The surface covered by this nanobody lay on a peroxiredoxin from Tepidibacillus and was built from three stretches of chain: a strand running into a loop, a glutamine-containing loop, and a methionine-rich segment with a short helical turn. All structures and binding effects described here came from computation, and none was measured.

Target sequence: MANQVMRSTVTLKDGLKVEAESRGFKVIVDEPQQMGGSNLGMTPVELLLSALGSCLTITITMFSKAFHIDIKDLKVDVEGDFDPMGAMGNDPNARSGFTEIRVNIHISSDAPESRIHRLIEMAEQKCPVSDTLRHGVGINAKFELNTEIVSA

Starting nanobody: QVQLVESGGGLVQTGDSLRLSCAASGRTDSIFIMGWFRQAPGKERELVAAITVKGGETYYADFAKGRFTISRDNAKNMLYLRMSSLKPEDTAVYYCAALAMIPRGGRRRPELYWGQGTQVTVSS

In silico complex, binder last:
Amino acid sequence: MANQVMRSTVTLKDGLKVEAESRGFKVIVDEPQQMGGSNLGMTPVELLLSALGSCLTITITMFSKAFHIDIKDLKVDVEGDFDPMGAMGNDPNARSGFTEIRVNIHISSDAPESRIHRLIEMAEQKCPVSDTLRHGVGINAKFELNTEIVSA
Amino acid sequence: QVQLVESGGGLVQTGDSLRLSCAASGRTDSIFIMGWFRQAPGKERELVAAITVKGGETYYADFAKGRFTISRDNAKNMLYLRMSSLKPEDTAVYYCAALAMIPRGGRRRPELYWGQGTQVTVSS
């Protein structure tokens, strides 16, 4: 069974603003002004939380009919804790990433609570973003210096 | 260009207090974060405290929490570090640092500027 490769390309623009692109779709990512950004988009950590929330929302919706659940309203709140000083590098054992992520799912339906619970459990198992965060993944980074960069 | 000049270092005794100052000049309107770093002999330079220019949000290394206070005077472009309950392990050269968004080749890029440092020595 061959894995498919999912791709994203991120290009630095003016200041701290970056543009992320996948399959022709573009998203602006930035920082707030107090962090030197132009406040023109979500920060990288906000985008991570949004990817998780989006994945859960879509997965719940896709499987709802298989569980005979009619969803009237669905909202997913995602939050996380991290130490903004962790990236400053004073403690080599300090992590710069989230130490906890919390998800709160708000769903309106006439279906029994036990069936809702089973749908949510299935969605958490099937959501690729949730699975990746729960298990972690290897990151292999390379760099090339002074190679011409052709932007879109 | 941003220039940073520290002052206020010296020799003090354990338990004493000391206030460091840093005067910023040049393109000071481009600065968005300022901070203090320190470097003891034979050790890596380490962050002590930082403050955002917009909003005044402060960040402290663990060893500094409760003993050191970073502050800034916007009108004078001055950065301060008030150090209390000083210990011999606080002995180091203290550096003022500034992150500024500087135009370069038609785009703005972050640049890190350093002062020359001021010596703080805490005797037993």

Residues are numbered sequentially along each chain, without an antibody numbering scheme. At the start, the binder's CDR3 lay along target residues L12 to L16 and reached G36 and S38. CDR1 and CDR2 met the target's Q33 to G36 loop, while CDR2 and the framework covered its P84 to N90 segment. Each candidate was made from the best design so far, called the parent, and compared with it.

## Candidate 1

The D29→S/I33→N/T52→N variant was dropped, with far weaker predicted binding than the parent. In the parent, the binder's I33 rested against target M35 and its T52 against target Q34, while D29 had no steady partner. The variant could not be placed on the target with confidence. Replacing two compact, branched side chains with polar amides may have spoiled the fit to this loop, although no single substitution could be blamed.

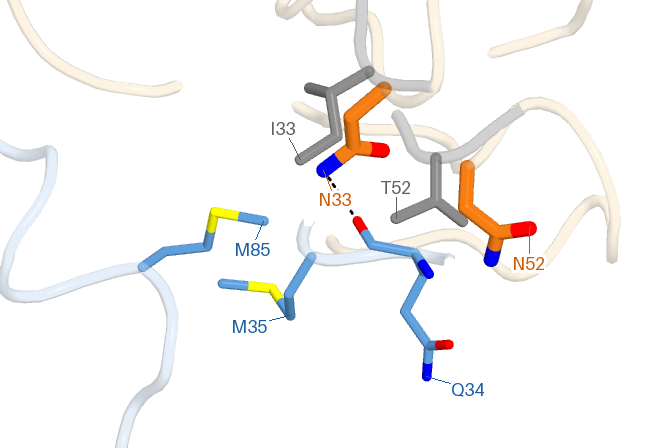
T52→N and I33→N are shown by target Q34, M35 and M85, with old side chains in gray, new ones in orange and target residues in blue. Dashes in these pictures mark polar contacts in a single prediction; the text counts only contacts that most of the models share.

## Candidate 2

Adopting Y59→N/P110→K was predicted to loosen the hold on the target greatly. The binder's Y59 had covered target P84 and M85, and its P110 had touched target L16. No reliable complex emerged for the variant. Both substitutions put polar groups at nonpolar contacts, and losing proline may also have made CDR3 more flexible.

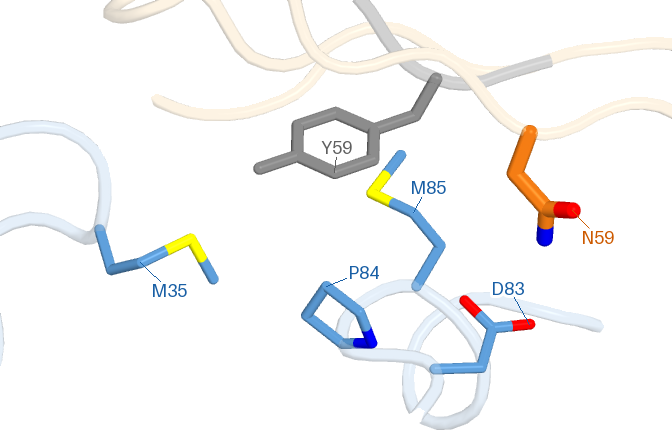
Y59→N is shown with target M35, D83, P84 and M85.

## Candidate 3

The binder bearing T52→N/Y59→W/R109→T was predicted to stick far less well than the parent. Its position on the target was uncertain, so only the old contacts offered clues. The binder's R109 had lain against target L12 and hydrogen-bonded to the backbone of K13, a reach that threonine probably could not match. The larger side chains at binder positions 52 and 59 may also have crowded target Q34 and M85.

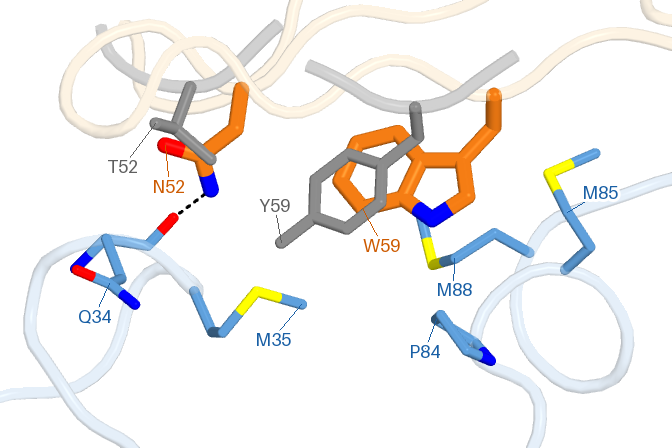
Y59→W and T52→N are shown near target Q34, P84, M85 and M88.

## Candidate 4

F32→Y/K54→L raised the predicted affinity, and this candidate became the parent. The binder's Y32 covered target M35 and G36 just as phenylalanine had. At binder position 54, lysine had hydrogen-bonded to target Q33 and touched Q34, whereas leucine nestled against both glutamines.

Glutamine has a nonpolar stem beneath its amide, and covering those stems may have been worth more than an exposed hydrogen bond. The two substitutions were not separated, however. The gain came even though the binder's R109 and P110 lost their contacts with target L12, K13 and L16.

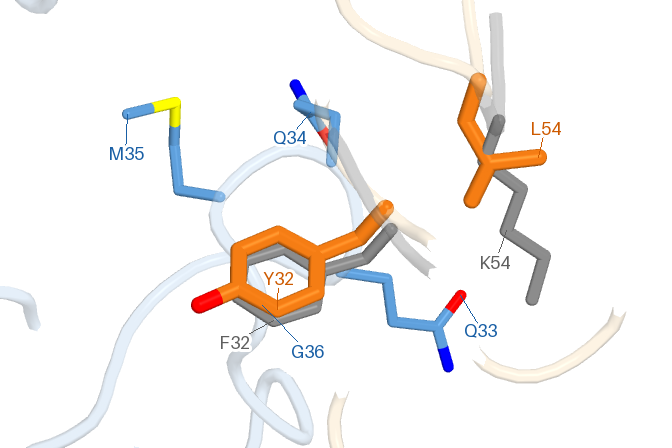
F32→Y and K54→L are shown against target Q33, Q34, M35 and G36.

## Candidate 5

Placed in the parent, L54→V/Y59→R/R108→E shifted predicted binding sharply for the worse, and no dependable binding mode was found. The binder's R108 had formed a salt bridge with target D14, backbone hydrogen bonds with D14 and G15, and a further hydrogen bond with S38. Glutamate would bring a negative charge toward that aspartate, making repulsion a plausible cause. The binder also gave up L54 against target Q33 and Q34, and Y59, which in this parent lay on target M85 and G89.

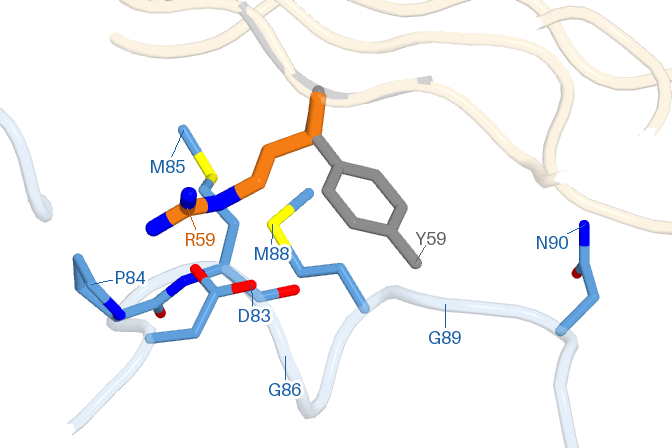
Y59→R is shown near target D83, M85, M88 and G89, with the variant laid onto the parent's pose.

## Candidate 6

Against the target, the L54→R/Y59→W/R107→K variant performed far worse than the parent in the predictions. No trustworthy arrangement of the two proteins was obtained. Arginine returned a long, charged side chain to the site beside target Q33 and Q34, and tryptophan added bulk over target M85. The binder's R107 had hydrogen-bonded to the backbone of target K13, which lysine could in principle also do, so the contacts did not identify a culprit.

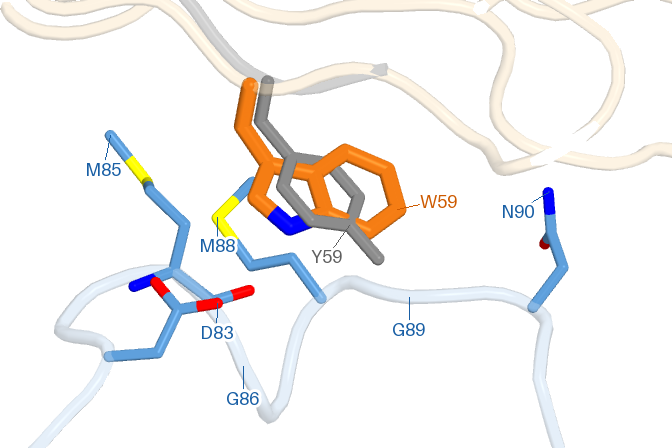
Y59→W is shown beside target D83, M85, M88 and G89.

## Candidate 7

The Y32→F/I33→G variant was set aside because its predicted binding was weaker. Phenylalanine at binder position 32 still covered target M35 and G36, but glycine at 33 lost the contact that isoleucine had made with M35. The binder's R109 regained target L12 and K13 without making up the difference. Uncovering the methionine seemed the likeliest cost, though the tyrosine hydroxyl disappeared in the same step.

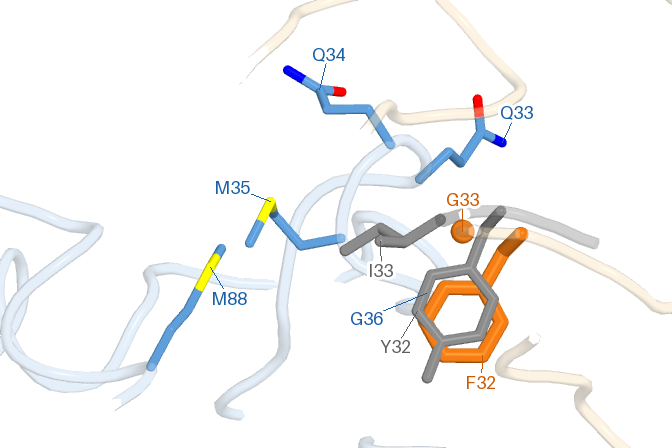
Y32→F and I33→G are shown with target Q34, M35 and G36.

## Candidate 8

Had T52→D/E57→G/Y59→D been adopted, the target would have been held far more weakly, by prediction. The variant had no well-defined placement. In the parent, the binder's T52 met target Q34, E57 only grazed Q34 and M85, and Y59 lay over M85 and G89. Aspartate is short and costly to strip of water, so two of them probably suited this surface poorly, especially with target D83 near binder position 59.

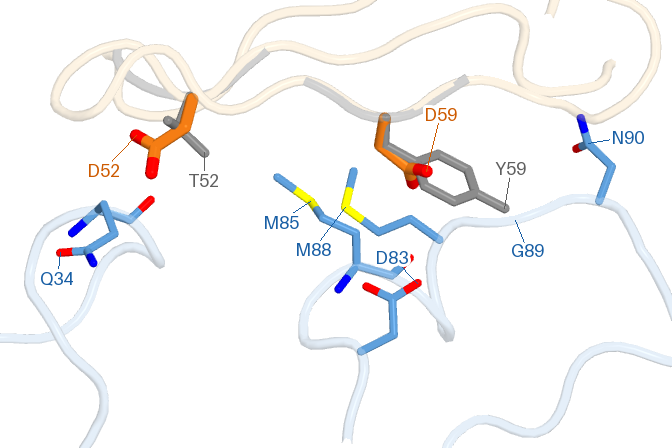
Y59→D and T52→D are shown near target Q34, D83, M85 and M88, with the variant superimposed on the parent's pose.

## Candidate 9

The binder carrying Y32→V/L54→R was expected to bind much more weakly than the parent and gave no convincing complex. Both substitutions faced the same target loop. Valine lacked the flat ring that had spanned target M35 and G36, a useful shape over a glycine, whose backbone lies exposed. Arginine again displaced the leucine against target Q33 and Q34, and either change could have mattered.

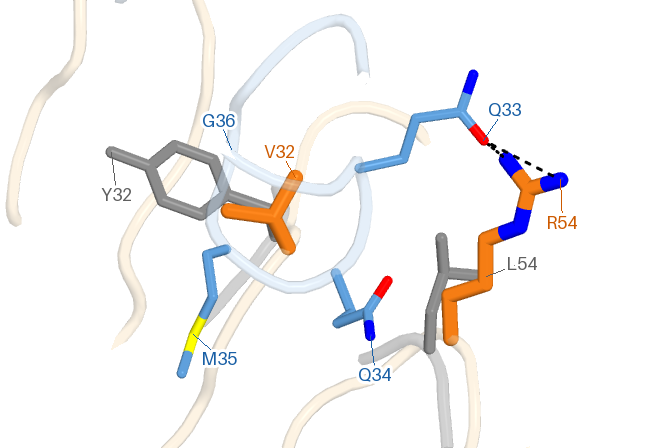
Y32→V and L54→R are shown beside target Q33, Q34, M35 and G36.

## Candidate 10

L54→S/M101→S lowered the computed affinity by a large margin and left the binder's placement unresolved. In the parent, the binder's M101 touched target G15, L16 and G36, bridging two stretches of the site, while L54 covered target Q33 and Q34. Two small, polar serines would offer much less nonpolar surface, which probably explained the loss.

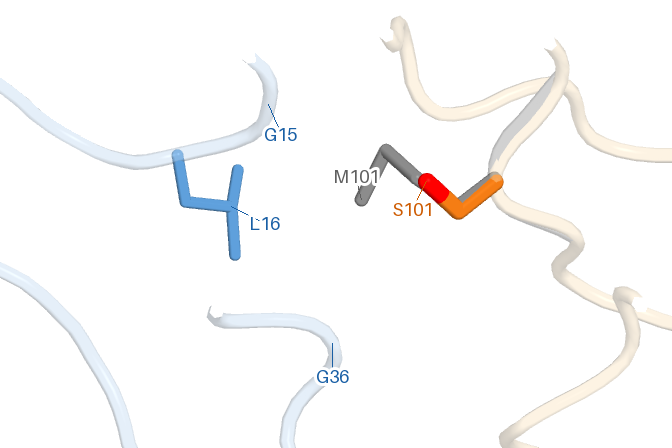
M101→S is shown with target G15, L16 and G36, the variant having been laid onto the parent's pose.

## Candidate 11

Introduced into the parent, T52→S/Y59→T moved predicted binding in an unfavorable direction. Serine at binder position 52 still touched target Q34. Threonine at 59 kept target M85 but no longer reached G89, as tyrosine had. The smaller side chains appeared to preserve the arrangement while covering less of the target.

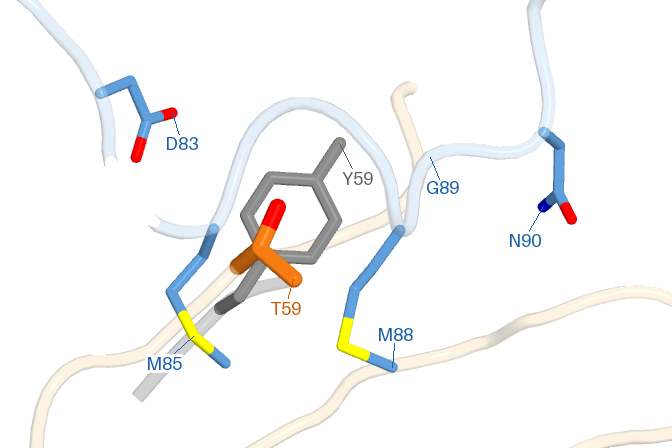
Y59→T is shown near target D83, M85, M88 and G89.

## Candidate 12

In the modelling, the A50→D/L54→F/Y59→I variant fared far worse against the target than the parent and had no reliable position on it. The binder's A50 had just brushed target M88, so aspartate there risked burying a charge beside a methionine. Phenylalanine at 54 and isoleucine at 59 changed the shapes presented to the target's glutamines and M85, but their effects could not be disentangled from that of the aspartate.

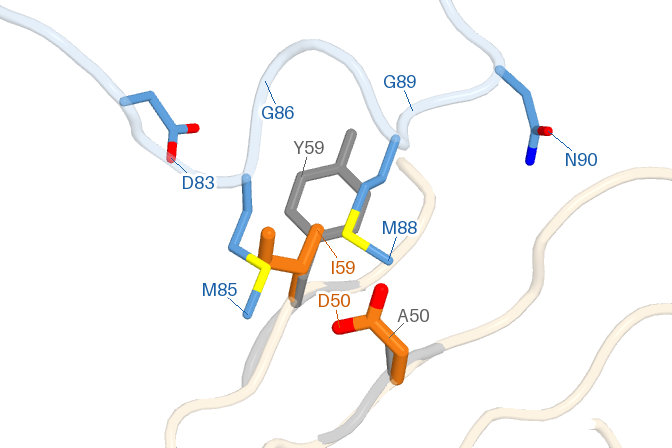
Y59→I and A50→D are shown near target D83, M85 and M88, with the variant overlaid on the parent's pose.

## Candidate 13

The E57→L/Y59→K variant was kept as the new parent, with stronger predicted binding. Glutamate at binder position 57 had scarcely reached target Q34 and M85, whereas leucine settled against P84 and M85. Lysine at 59 gave up tyrosine's contact with target G89, but lay along M85 and M88 and formed a salt bridge with D83.

The pair plausibly worked because it matched a nonpolar patch with an acidic edge: leucine and the lysine stem covered the patch, and the amine met the acid. Arginine at 59 had not rescued candidate 5, but there it came with two other substitutions, including a charge reversal.

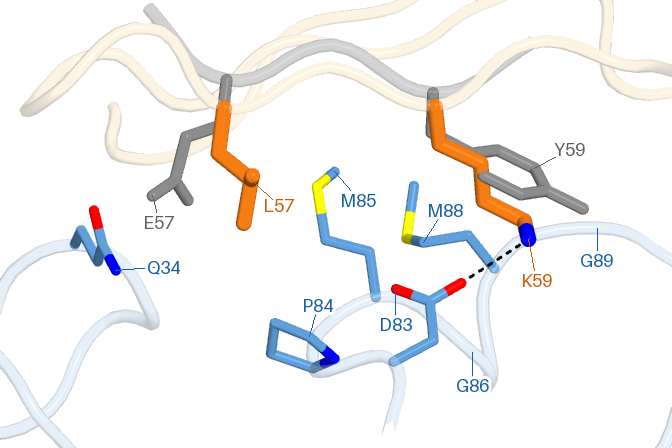
Y59→K and E57→L are shown against target D83, P84, M85 and M88.

## Candidate 14

With L99→F/P103→R/R107→Y adopted, the target was predicted to be held more tightly, and all three were carried forward. The binder's L99 had lacked a steady partner, but the larger phenylalanine reached target M88. Y107 lay against target K13 and D14, where arginine had made only glancing contact in the parent. R103 just grazed target D14, which was little more than proline had done.

Elsewhere, the binder's A50 closed onto target M88, and its L47 took over from R45 in making a backbone hydrogen bond to target N90, while losing contact with G89. The two new rings probably filled gaps at the interface, though neither was tested alone.

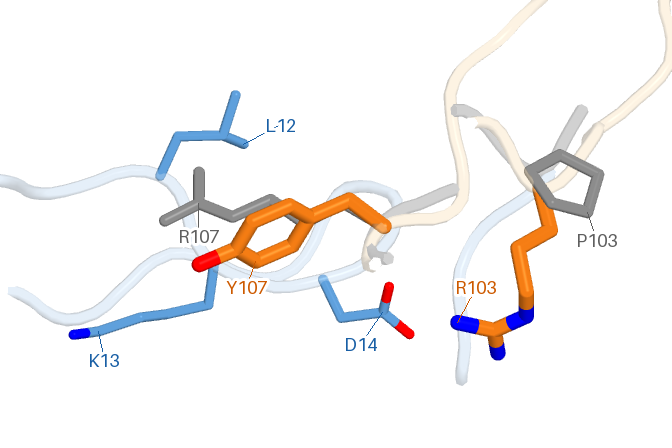
R107→Y and P103→R are shown by target L12, K13 and D14.

## Candidate 15

The binder bearing Y32→D/L54→E/R109→K was computed to stick far less well than the parent, and its binding mode was unresolved. The binder's Y32 had covered target M35 and G36, and L54 had lain on Q33 and Q34 with a backbone hydrogen bond to Q34. Two carboxylates were probably poor replacements for that nonpolar cover. Lysine at 109 kept the charge, but may not have preserved arginine's contacts with target L12 and K13.

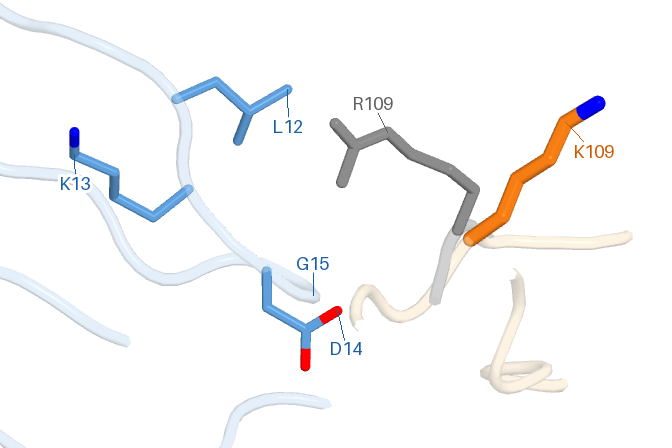
R109→K is shown with target L12, K13, D14 and G15, the variant having been placed onto the parent's pose.

## Candidate 16

Y32→H/L57→I/R108→K reduced the predicted affinity. Histidine at binder position 32 still covered target M35 and G36, but isoleucine at 57 only skimmed target M85 and Q34. K108 kept the backbone hydrogen bonds to target D14 and G15, yet lost the packing against them, the salt bridge with D14 and the hydrogen bond to S38. This suggested that arginine's branched tip supplied more than charge.

The binder's R103 picked up a salt bridge with target D14, and its E46 touched target N90. However, two hydrogen bonds to target Q34 and the contact of binder K59 with target M88 were lost, and the binder's D62 approached the like-charged target D91.

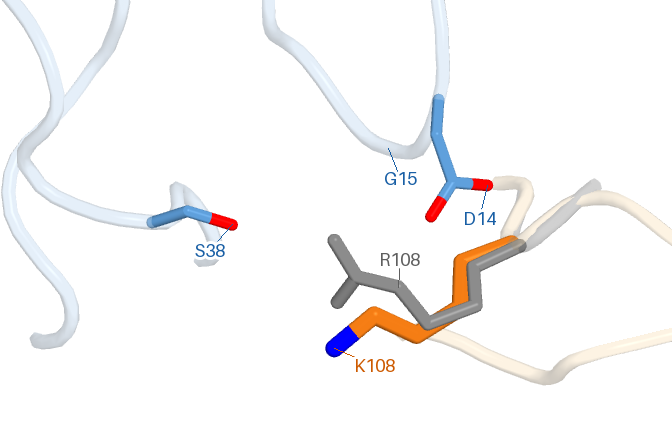
R108→K is shown with target D14, G15 and S38.

## The resulting design and its site

Candidate 14 was the best design overall, carrying F32→Y/K54→L/E57→L/Y59→K/L99→F/P103→R/R107→Y. Its predicted binding was far better than that of the starting nanobody, and its interface was modelled with confidence.

Final nanobody: QVQLVESGGGLVQTGDSLRLSCAASGRTDSIYIMGWFRQAPGKERELVAAITVLGGLTKYADFAKGRFTISRDNAKNMLYLRMSSLKPEDTAVYYCAAFAMIRRGGYRRPELYWGQGTQVTVSS

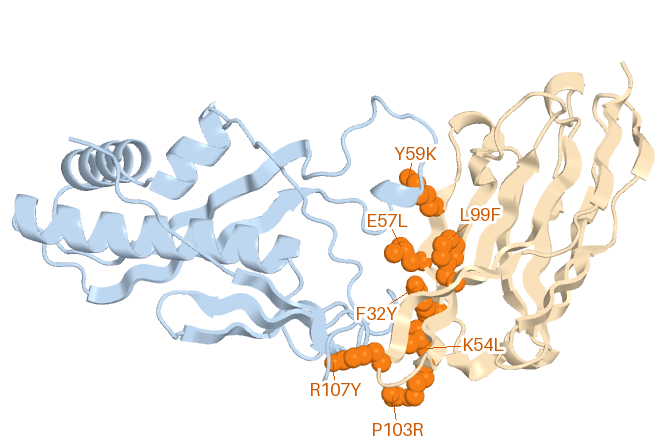
The whole final complex is shown with the target in pale blue, the binder in pale orange and the side chains that differ from the start as orange spheres.

Because substitutions always came in groups, the preferences at individual positions remained inferences. Over the target's Q33 to G36 loop, the predictions favored an aromatic ring at binder position 32, isoleucine at 33, threonine at 52 and leucine at 54. Around target M85 and M88, they favored nonpolar cover from binder L47, A50, L57 and F99, with K59 reaching out to target D83. Along target L12 to L16, they favored binder R108 with its network to target D14, G15 and S38, supported by M101, Y107, R109 and P110.

The changes to avoid, by the same predictions, were new acidic side chains facing the target's methionines or D14, and small replacements that uncovered nonpolar surface. Even conservative swaps, such as lysine for binder R108 or isoleucine for L57, lost modelled contacts. Overall, the predictions favored close nonpolar packing across the site, with positive charges placed where they could reach the target's two aspartates, D14 and D83.